Mutating a nanobody against the GTP-binding protein EngB

The target is the probable GTP-binding protein EngB from Synergistaceae bacteria. The site is a mostly helical surface, bordered by loops, where aromatic and aliphatic side chains lie among charged ones.

Target sequence: MLWRAQLIACAYRYDQVPPHHLPEVVMVGRSNVGKSSLINAMIGQRLAKVSKTPGKTRSVNFFEVQGDPPFVLVDLPGYGFAARSGGELELWRRLIERYFRSSRVSLVLQLVDFRHGFLKNDRQMEEYLAGLQIPVGVVFTKLDKVSGSRRKSALDAYVKEGFRCSIGPFLVSSETKEGLGDLKSGLSLWLKEGSVPREGL

Starting nanobody sequence: QVQLQESGGGLVQAGGSLRLSCAASGISLGDSVIAWYRQTPGKQRERIAIIYLNDKIEYVDSVKGRFTISRDDAKNTMYLQMNSLIPEDTAVYYCNLDEARILEINRFWGRGTQVTVSS

A model of the two together, with the target as the first chain:
Amino acid sequence: MLWRAQLIACAYRYDQVPPHHLPEVVMVGRSNVGKSSLINAMIGQRLAKVSKTPGKTRSVNFFEVQGDPPFVLVDLPGYGFAARSGGELELWRRLIERYFRSSRVSLVLQLVDFRHGFLKNDRQMEEYLAGLQIPVGVVFTKLDKVSGSRRKSALDAYVKEGFRCSIGPFLVSSETKEGLGDLKSGLSLWLKEGSVPREGL
Amino acid sequence: QVQLQESGGGLVQAGGSLRLSCAASGISLGDSVIAWYRQTPGKQRERIAIIYLNDKIEYVDSVKGRFTISRDDAKNTMYLQMNSLIPEDTAVYYCNLDEARILEINRFWGRGTQVTVSS
């Protein structure tokens, strides 16, 4: 199903976070995990900025998505934005932590590069979200960068290591569009049956 | 500097009750995931009760219904009320605070307090 979307807000501070009544699905991941490319591939539009330079996305961007049902997709700045001063990291932390503590979030999609699995920052984000008891869907990106013959063994190894996952995991490539259908279907099912509208769990 | 001080442990007969306290300084309980752990000789430390940042509370099955975790933000102190104690509850009890920051998690532990339940 083709999803159409529009950007409804860009927030650099918490007071710029928009009011609305739709469920929020938040995308998080390391810089360069391909988050903006995946967003654009999911919506069939070029609304999310794609950059070769790590950490360029600095705002929290809110996209109203005409899915089934409708929802707000929230694009957070990538974690690993460490090329700047410690002060910039702290401003990023305050914004994102206040956002996550606001009880708005129905689900987090945690993007992890399929070539590497969960790195240190991915584990730190996983633990943070567990502290808030926010449901997580794991999305392994850049599937096209791993040969088809190696995908099952890579996935089996990651599953054996373990990770928190309420839906999925999903394996996707924004380049080839592989796996996007399953991701969209899984997300639609989550939103229809089980989203927690206010408090997480 | 963060400090956690447990108190309230000791010897108690089976069926009895104890209330453990953990006073915190240098950190606010409201900004942390708080938990109680226990450790018996020869076993790994086990988390038995937790309050998450969204105020959800969980217990392991072995203490559910008998133990209650709580906190008093005005005193910056967390508690573990332990009722209907059995000899298997004998352990060193530790309070734990995790100041969960994105990309940085600071874990703080008390020194522990011994609880001994006699048959």

All structures and outcomes here are computed estimates of interface quality, untested by experiment. Residues are numbered sequentially along each chain, without an antibody numbering scheme. Each mutant is made from the running best, initially the starting nanobody, and compared with it. Mutations are always in the binder.

The first mutant combines G30P in CDR1 with R101K and I102V in CDR3. The backbone of G30 hydrogen-bonds to target R101, while the binder's own R101 forms salt bridges with target E90 and E97. I102 nestles among target W92, I96, E97, F100, M125 and Y128. The mutant is far inferior by the score, and it cannot be placed reliably on the target. Proline may strain CDR1, or the shorter CDR3 side chains may fall short of their partners, but the effects cannot be separated.

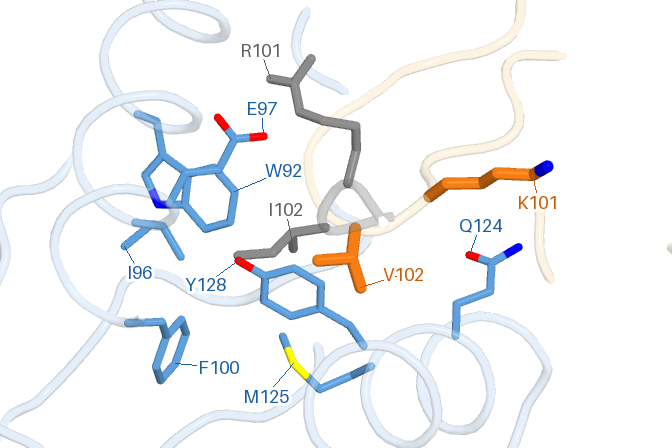
I102V and R101K near target W92, I96, E97 and Y128, with old side chains in gray, new ones in orange and target residues in blue. Only one of the repeated predictions is pictured each time, with dashes for its possible hydrogen bonds; the text goes by what most predictions agree on, which may be fewer bonds.

Next come G30L, N54V and E104D, one in each CDR. G30 has its backbone bond to target R101, N54 hydrogen-bonds to the backbone of target L132, and E104 pairs with target R93. By the score this combination is also far inferior, and its position on the target is uncertain. Valine has no side-chain hydrogen-bonding group and aspartate has less reach than glutamate, so either could contribute, as could the added bulk at position 30.

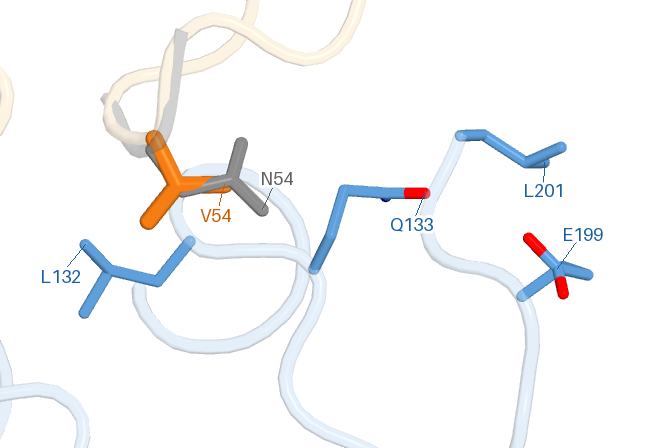
N54V beside target L132 and Q133.

N54Q alone lengthens the CDR2 side chain that bonds to the backbone of target L132. The result is far inferior to the running best, with no dependable model of the complex. Since glutamine keeps the amide, the likely lesson is that this group must sit at the right distance from the loop.

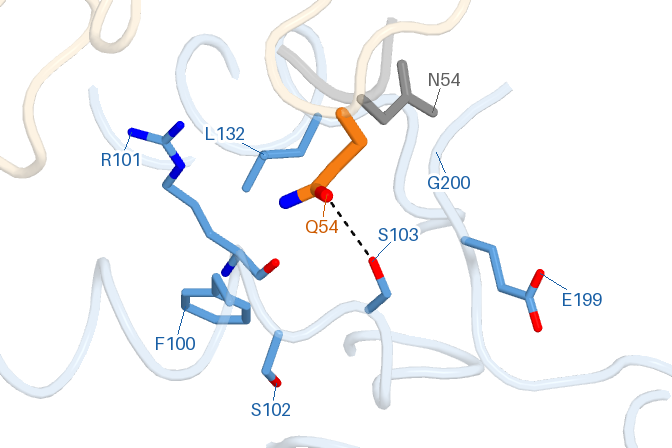
N54Q with target F100, R101 and L132.

I102D puts an acid in place of the CDR3 isoleucine that lies against target W92, I96, M125 and Y128. It proves inferior by a wide margin, and no clear binding arrangement emerges. Burying a charge among nonpolar groups is generally costly, and nearby target E97 probably adds repulsion.

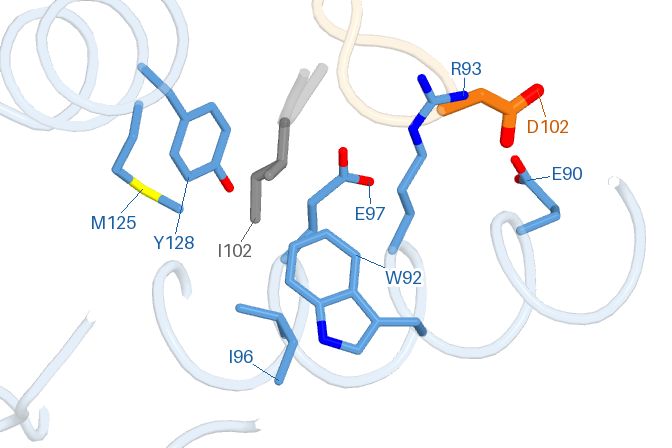
I102D, overlaid on the earlier design's pose, among target W92, I96, E97, M125 and Y128.

In CDR2, Y52W changes the aromatic ring that rests on target G131 and Q133. The score puts this mutant far below the running best. Its contacts cannot be read with confidence, but the larger indole may not fit where tyrosine lies close to the target's main chain.

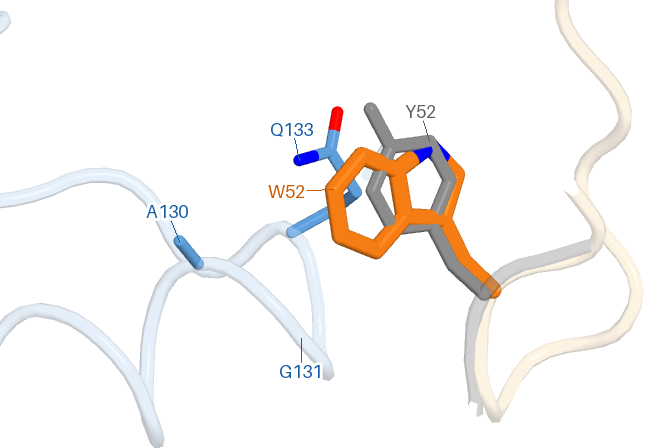
Y52W, overlaid on the earlier design's pose, beside target A130, G131 and Q133.

Its neighbor changes in L53Y. L53 touches target G131 and L132 and shares a backbone-to-backbone hydrogen bond with G131. This mutant is far inferior too, and has no trustworthy placement. A bulkier ring could push the backbones apart and disturb that bond.

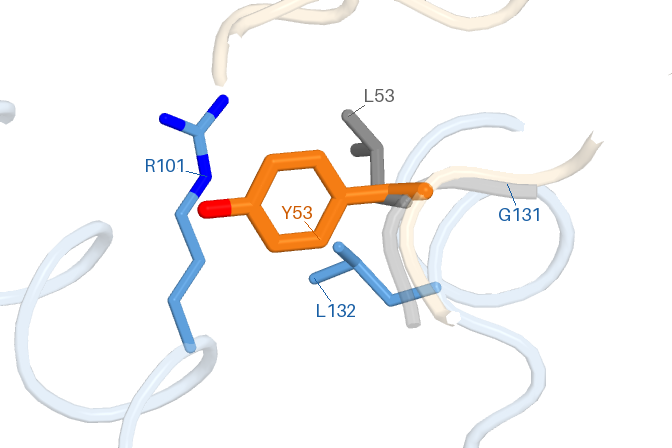
L53Y near target R101, G131 and L132.

R107Y replaces the CDR3 arginine that forms a salt bridge with target E127. The outcome is a design far inferior by the score, whose docking is unresolved. Loss of the positive charge is a plausible cause, especially as binder D98 also lies near E127 and the arginine may offset their repulsion.

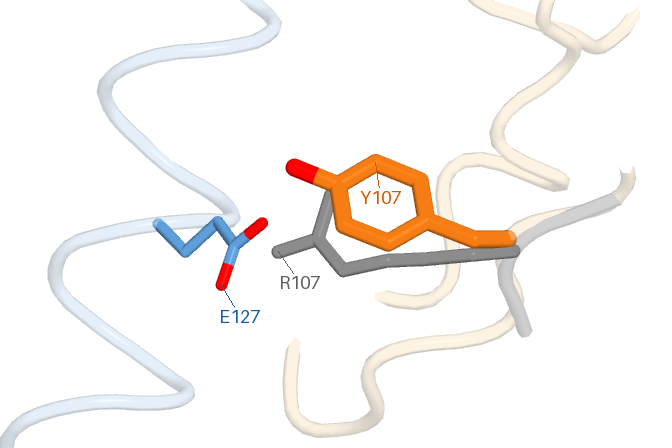
R107Y, overlaid on the earlier design's pose, opposite target E127.

L103T, E104N and R107K arrive together in CDR3. L103 leans on target Y79, W92 and N121, while E104 and R107 pair with target R93 and E127 respectively. The mutant is greatly inferior and yields no reliable complex. Lysine preserves the charge, so the smaller side chain at 103 and the neutral one at 104 are the likelier causes, though neither is isolated.

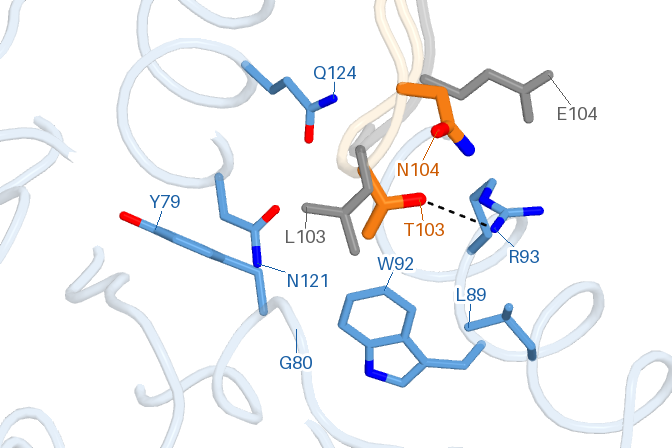
L103T and E104N with target Y79, W92, R93 and N121.

Another CDR3 mutant carries I102P, L103F and R107K. I102 occupies the hydrophobic patch around target W92 and Y128, L103 reaches target Y79, and R107 pairs with target E127. By the score it is about level with the starting nanobody, which remains the running best. P102 still meets target W92, I96, E97 and Y128, but loses F100, M125 and a backbone hydrogen bond to E97. F103 adds packing against target Q124 and M125 while giving up a backbone bond to Q124, and K107 keeps the salt bridge. Gains and losses may roughly cancel.

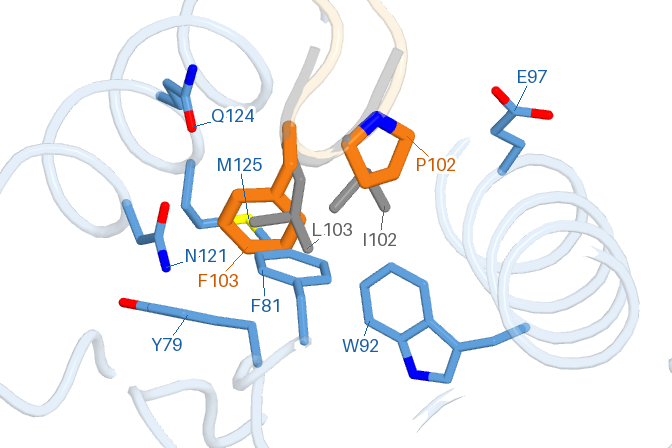
I102P and L103F among target Y79, W92, E97, Q124 and M125.

R107Q exchanges the arginine paired with target E127 for a neutral, polar side chain. This leaves the design far inferior by the score, without a settled position on the target. Glutamine and tyrosine both fare badly here, whereas lysine can keep the salt bridge, which suggests that positive charge is what counts.

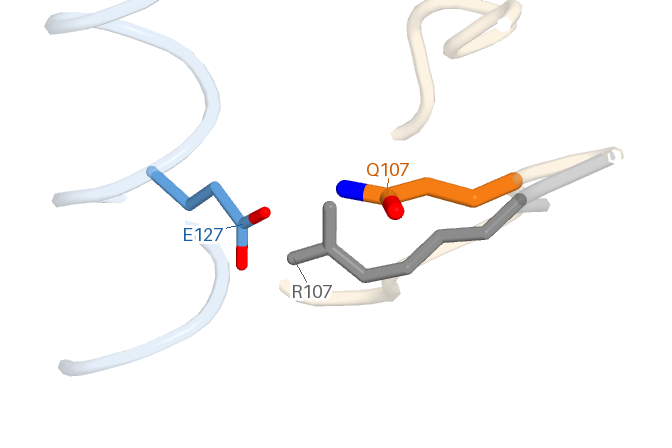
R107Q, overlaid on the earlier design's pose, near target E127.

L103G removes the side chain that contacts target Y79, W92 and N121. The mutant ranks as far inferior, and its interface cannot be modelled with confidence. Glycine probably leaves the target's aromatic rings uncovered, and it may also loosen CDR3.

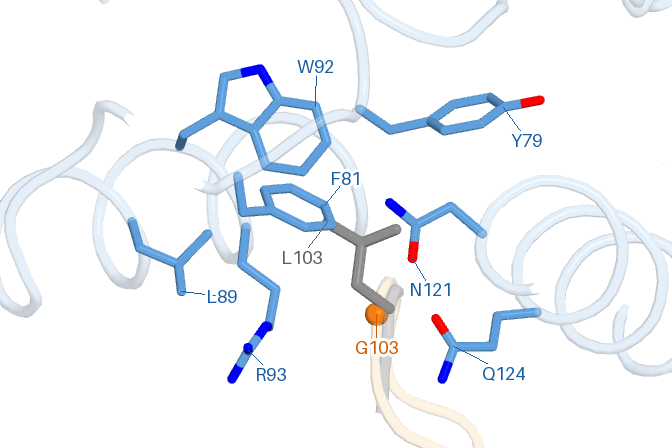
L103G beside target Y79, W92, N121 and Q124.

A100M lengthens a CDR3 residue that only grazes target E97 and Y128. It is far superior by the score and becomes the running best. M100 now lies against target Y128, so the flexible, nonpolar side chain seems to fill space that alanine leaves open. As the only mutation, it takes the credit, and it is carried forward.

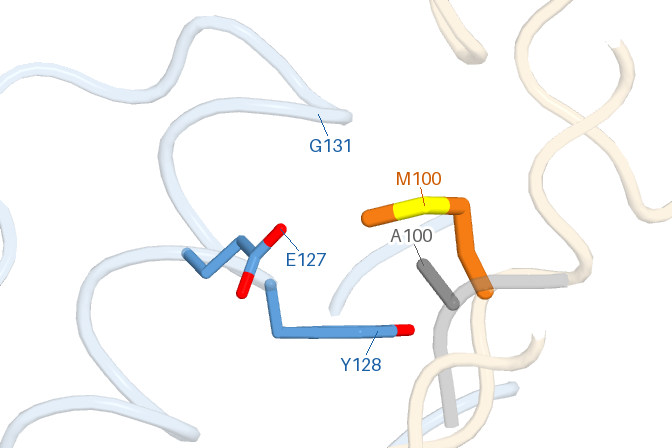
A100M with target E127, Y128 and G131.

On this background, M100Y is combined with L103F and R107K. M100 contacts target Y128, L103 contacts target Y79, W92 and N121, and R107 pairs with target E127. The combination is far inferior to the running best. Y100 touches target E127, Y128 and G131 and hydrogen-bonds to the E127 backbone. F103 keeps Y79 and gains M125 on the target but loses W92 and N121, while K107 holds the salt bridge. These contacts do not clearly explain so large a drop, although the rigid tyrosine may shift the loop.

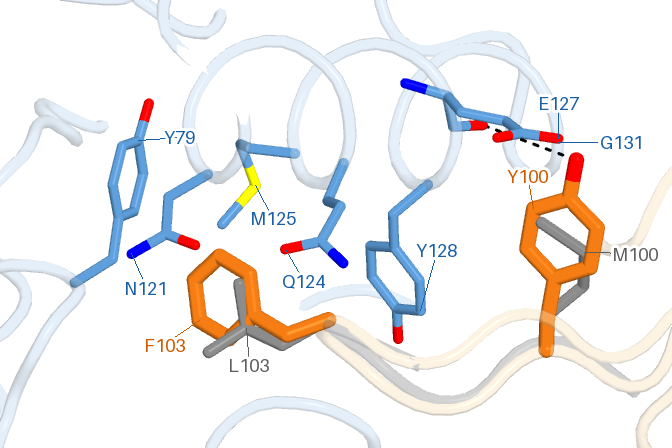
M100Y and L103F among target Y79, M125, E127, Y128 and G131.

I102L moves the branch point of the side chain that, in the running best, touches target W92, R93, I96, E97, F100, M125 and Y128. The score is essentially unchanged, so the mutation is not kept. L102 retains the backbone hydrogen bonds to target R93 and E97 but no longer packs against R93 or F100, while binder R101 gains packing with target E97. The patch appears to accept either isomer.

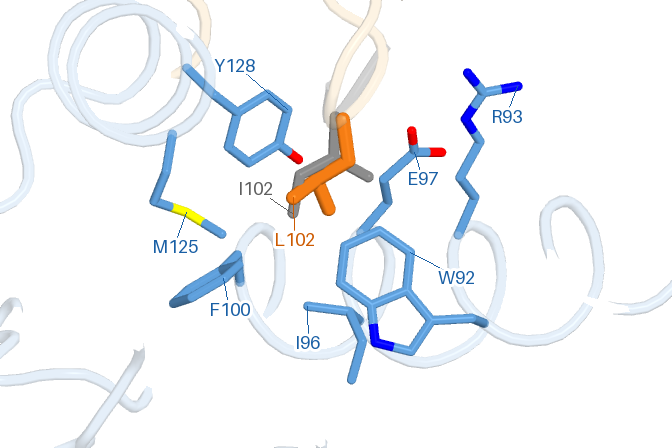
I102L surrounded by target W92, I96, E97, F100, M125 and Y128.

I102L is then joined by L103F and R107K, changing the residues that face the hydrophobic patch, target Y79 and target E127 respectively. This mutant is superior by the score, and all three mutations join M100 in the running best. L102 makes the same contacts as it does alone, and K107 pairs with E127. F103 keeps target Y79, W92 and N121 and the backbone bond to Q124, and adds packing against Q124 and M125. That broader coverage is a plausible source of the gain, but no mutant isolates it. The result also points to M100Y as the likely problem in the earlier combination with L103F and R107K.

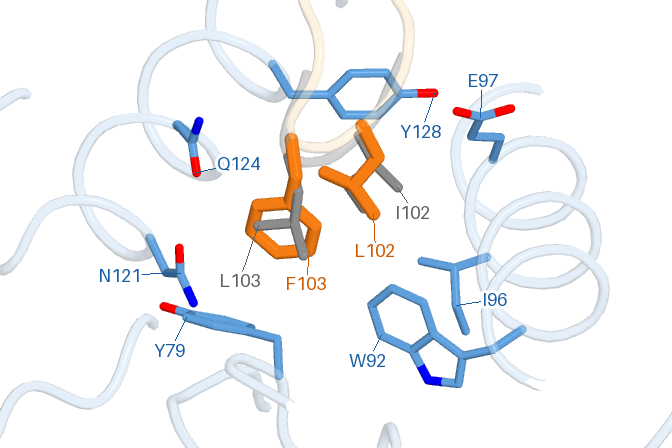
I102L and L103F with target Y79, W92, I96, N121, Q124 and Y128.

S28T and G30I in CDR1 are tried with E58K in CDR2. S28 has no lasting contact with the target, the G30 backbone bonds to target R101, and E58 just brushes target Q133. The mutant comes out about even, and the running best stays. T28 still makes no steady contact, and I30 keeps the backbone bond, so glycine is apparently not essential there. K58 gains a hydrogen bond to target Q133 as binder K56 loses its own, probably an exchange with no net benefit.

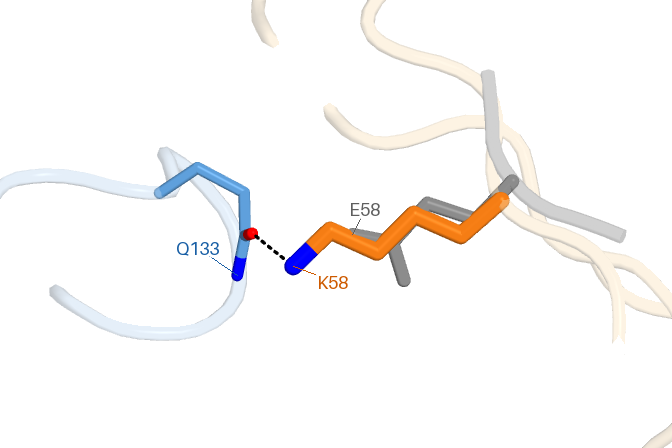
E58K next to target Q133.

The best design overall carries A100M, I102L, L103F and R107K. It is far superior to the starting nanobody by the score, and its interface is predicted with confidence.

Final sequence: QVQLQESGGGLVQAGGSLRLSCAASGISLGDSVIAWYRQTPGKQRERIAIIYLNDKIEYVDSVKGRFTISRDDAKNTMYLQMNSLIPEDTAVYYCNLDEMRLFEINKFWGRGTQVTVSS

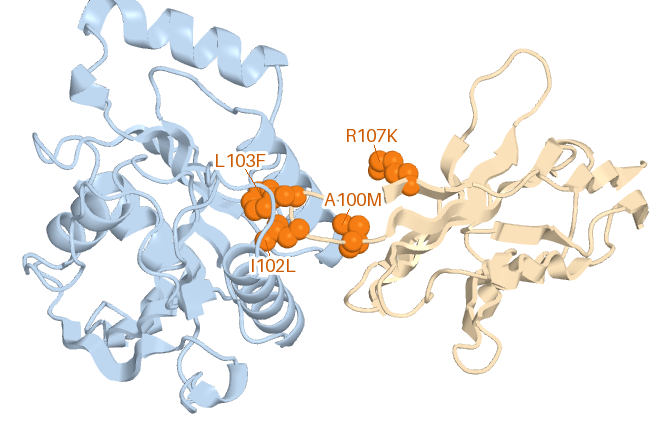
The whole final complex, with the target in pale blue, the binder in pale orange and the side chains that differ from the start as orange spheres.

Against this target, the predictions favor a hydrophobic CDR3 core. That means methionine at binder position 100 against target Y128, which gives the clearest gain, leucine or isoleucine at 102 among target W92, I96 and M125, and phenylalanine or leucine at 103 against target Y79 and W92. Around the core they favor a positive charge at 107 facing target E127. The best design also keeps the salt bridges from binder D31 to target R101, binder R101 to target E90 and E97, and binder E104 to target R93, although none is tested alone. In CDR2, the preference is to retain Y52, L53 and N54 along target G131 to Q133. The changes to avoid, on these predictions, are larger side chains at those CDR2 positions, an acid at 102, loss of the side chain at 103, a neutral residue at 107 and probably tyrosine at 100.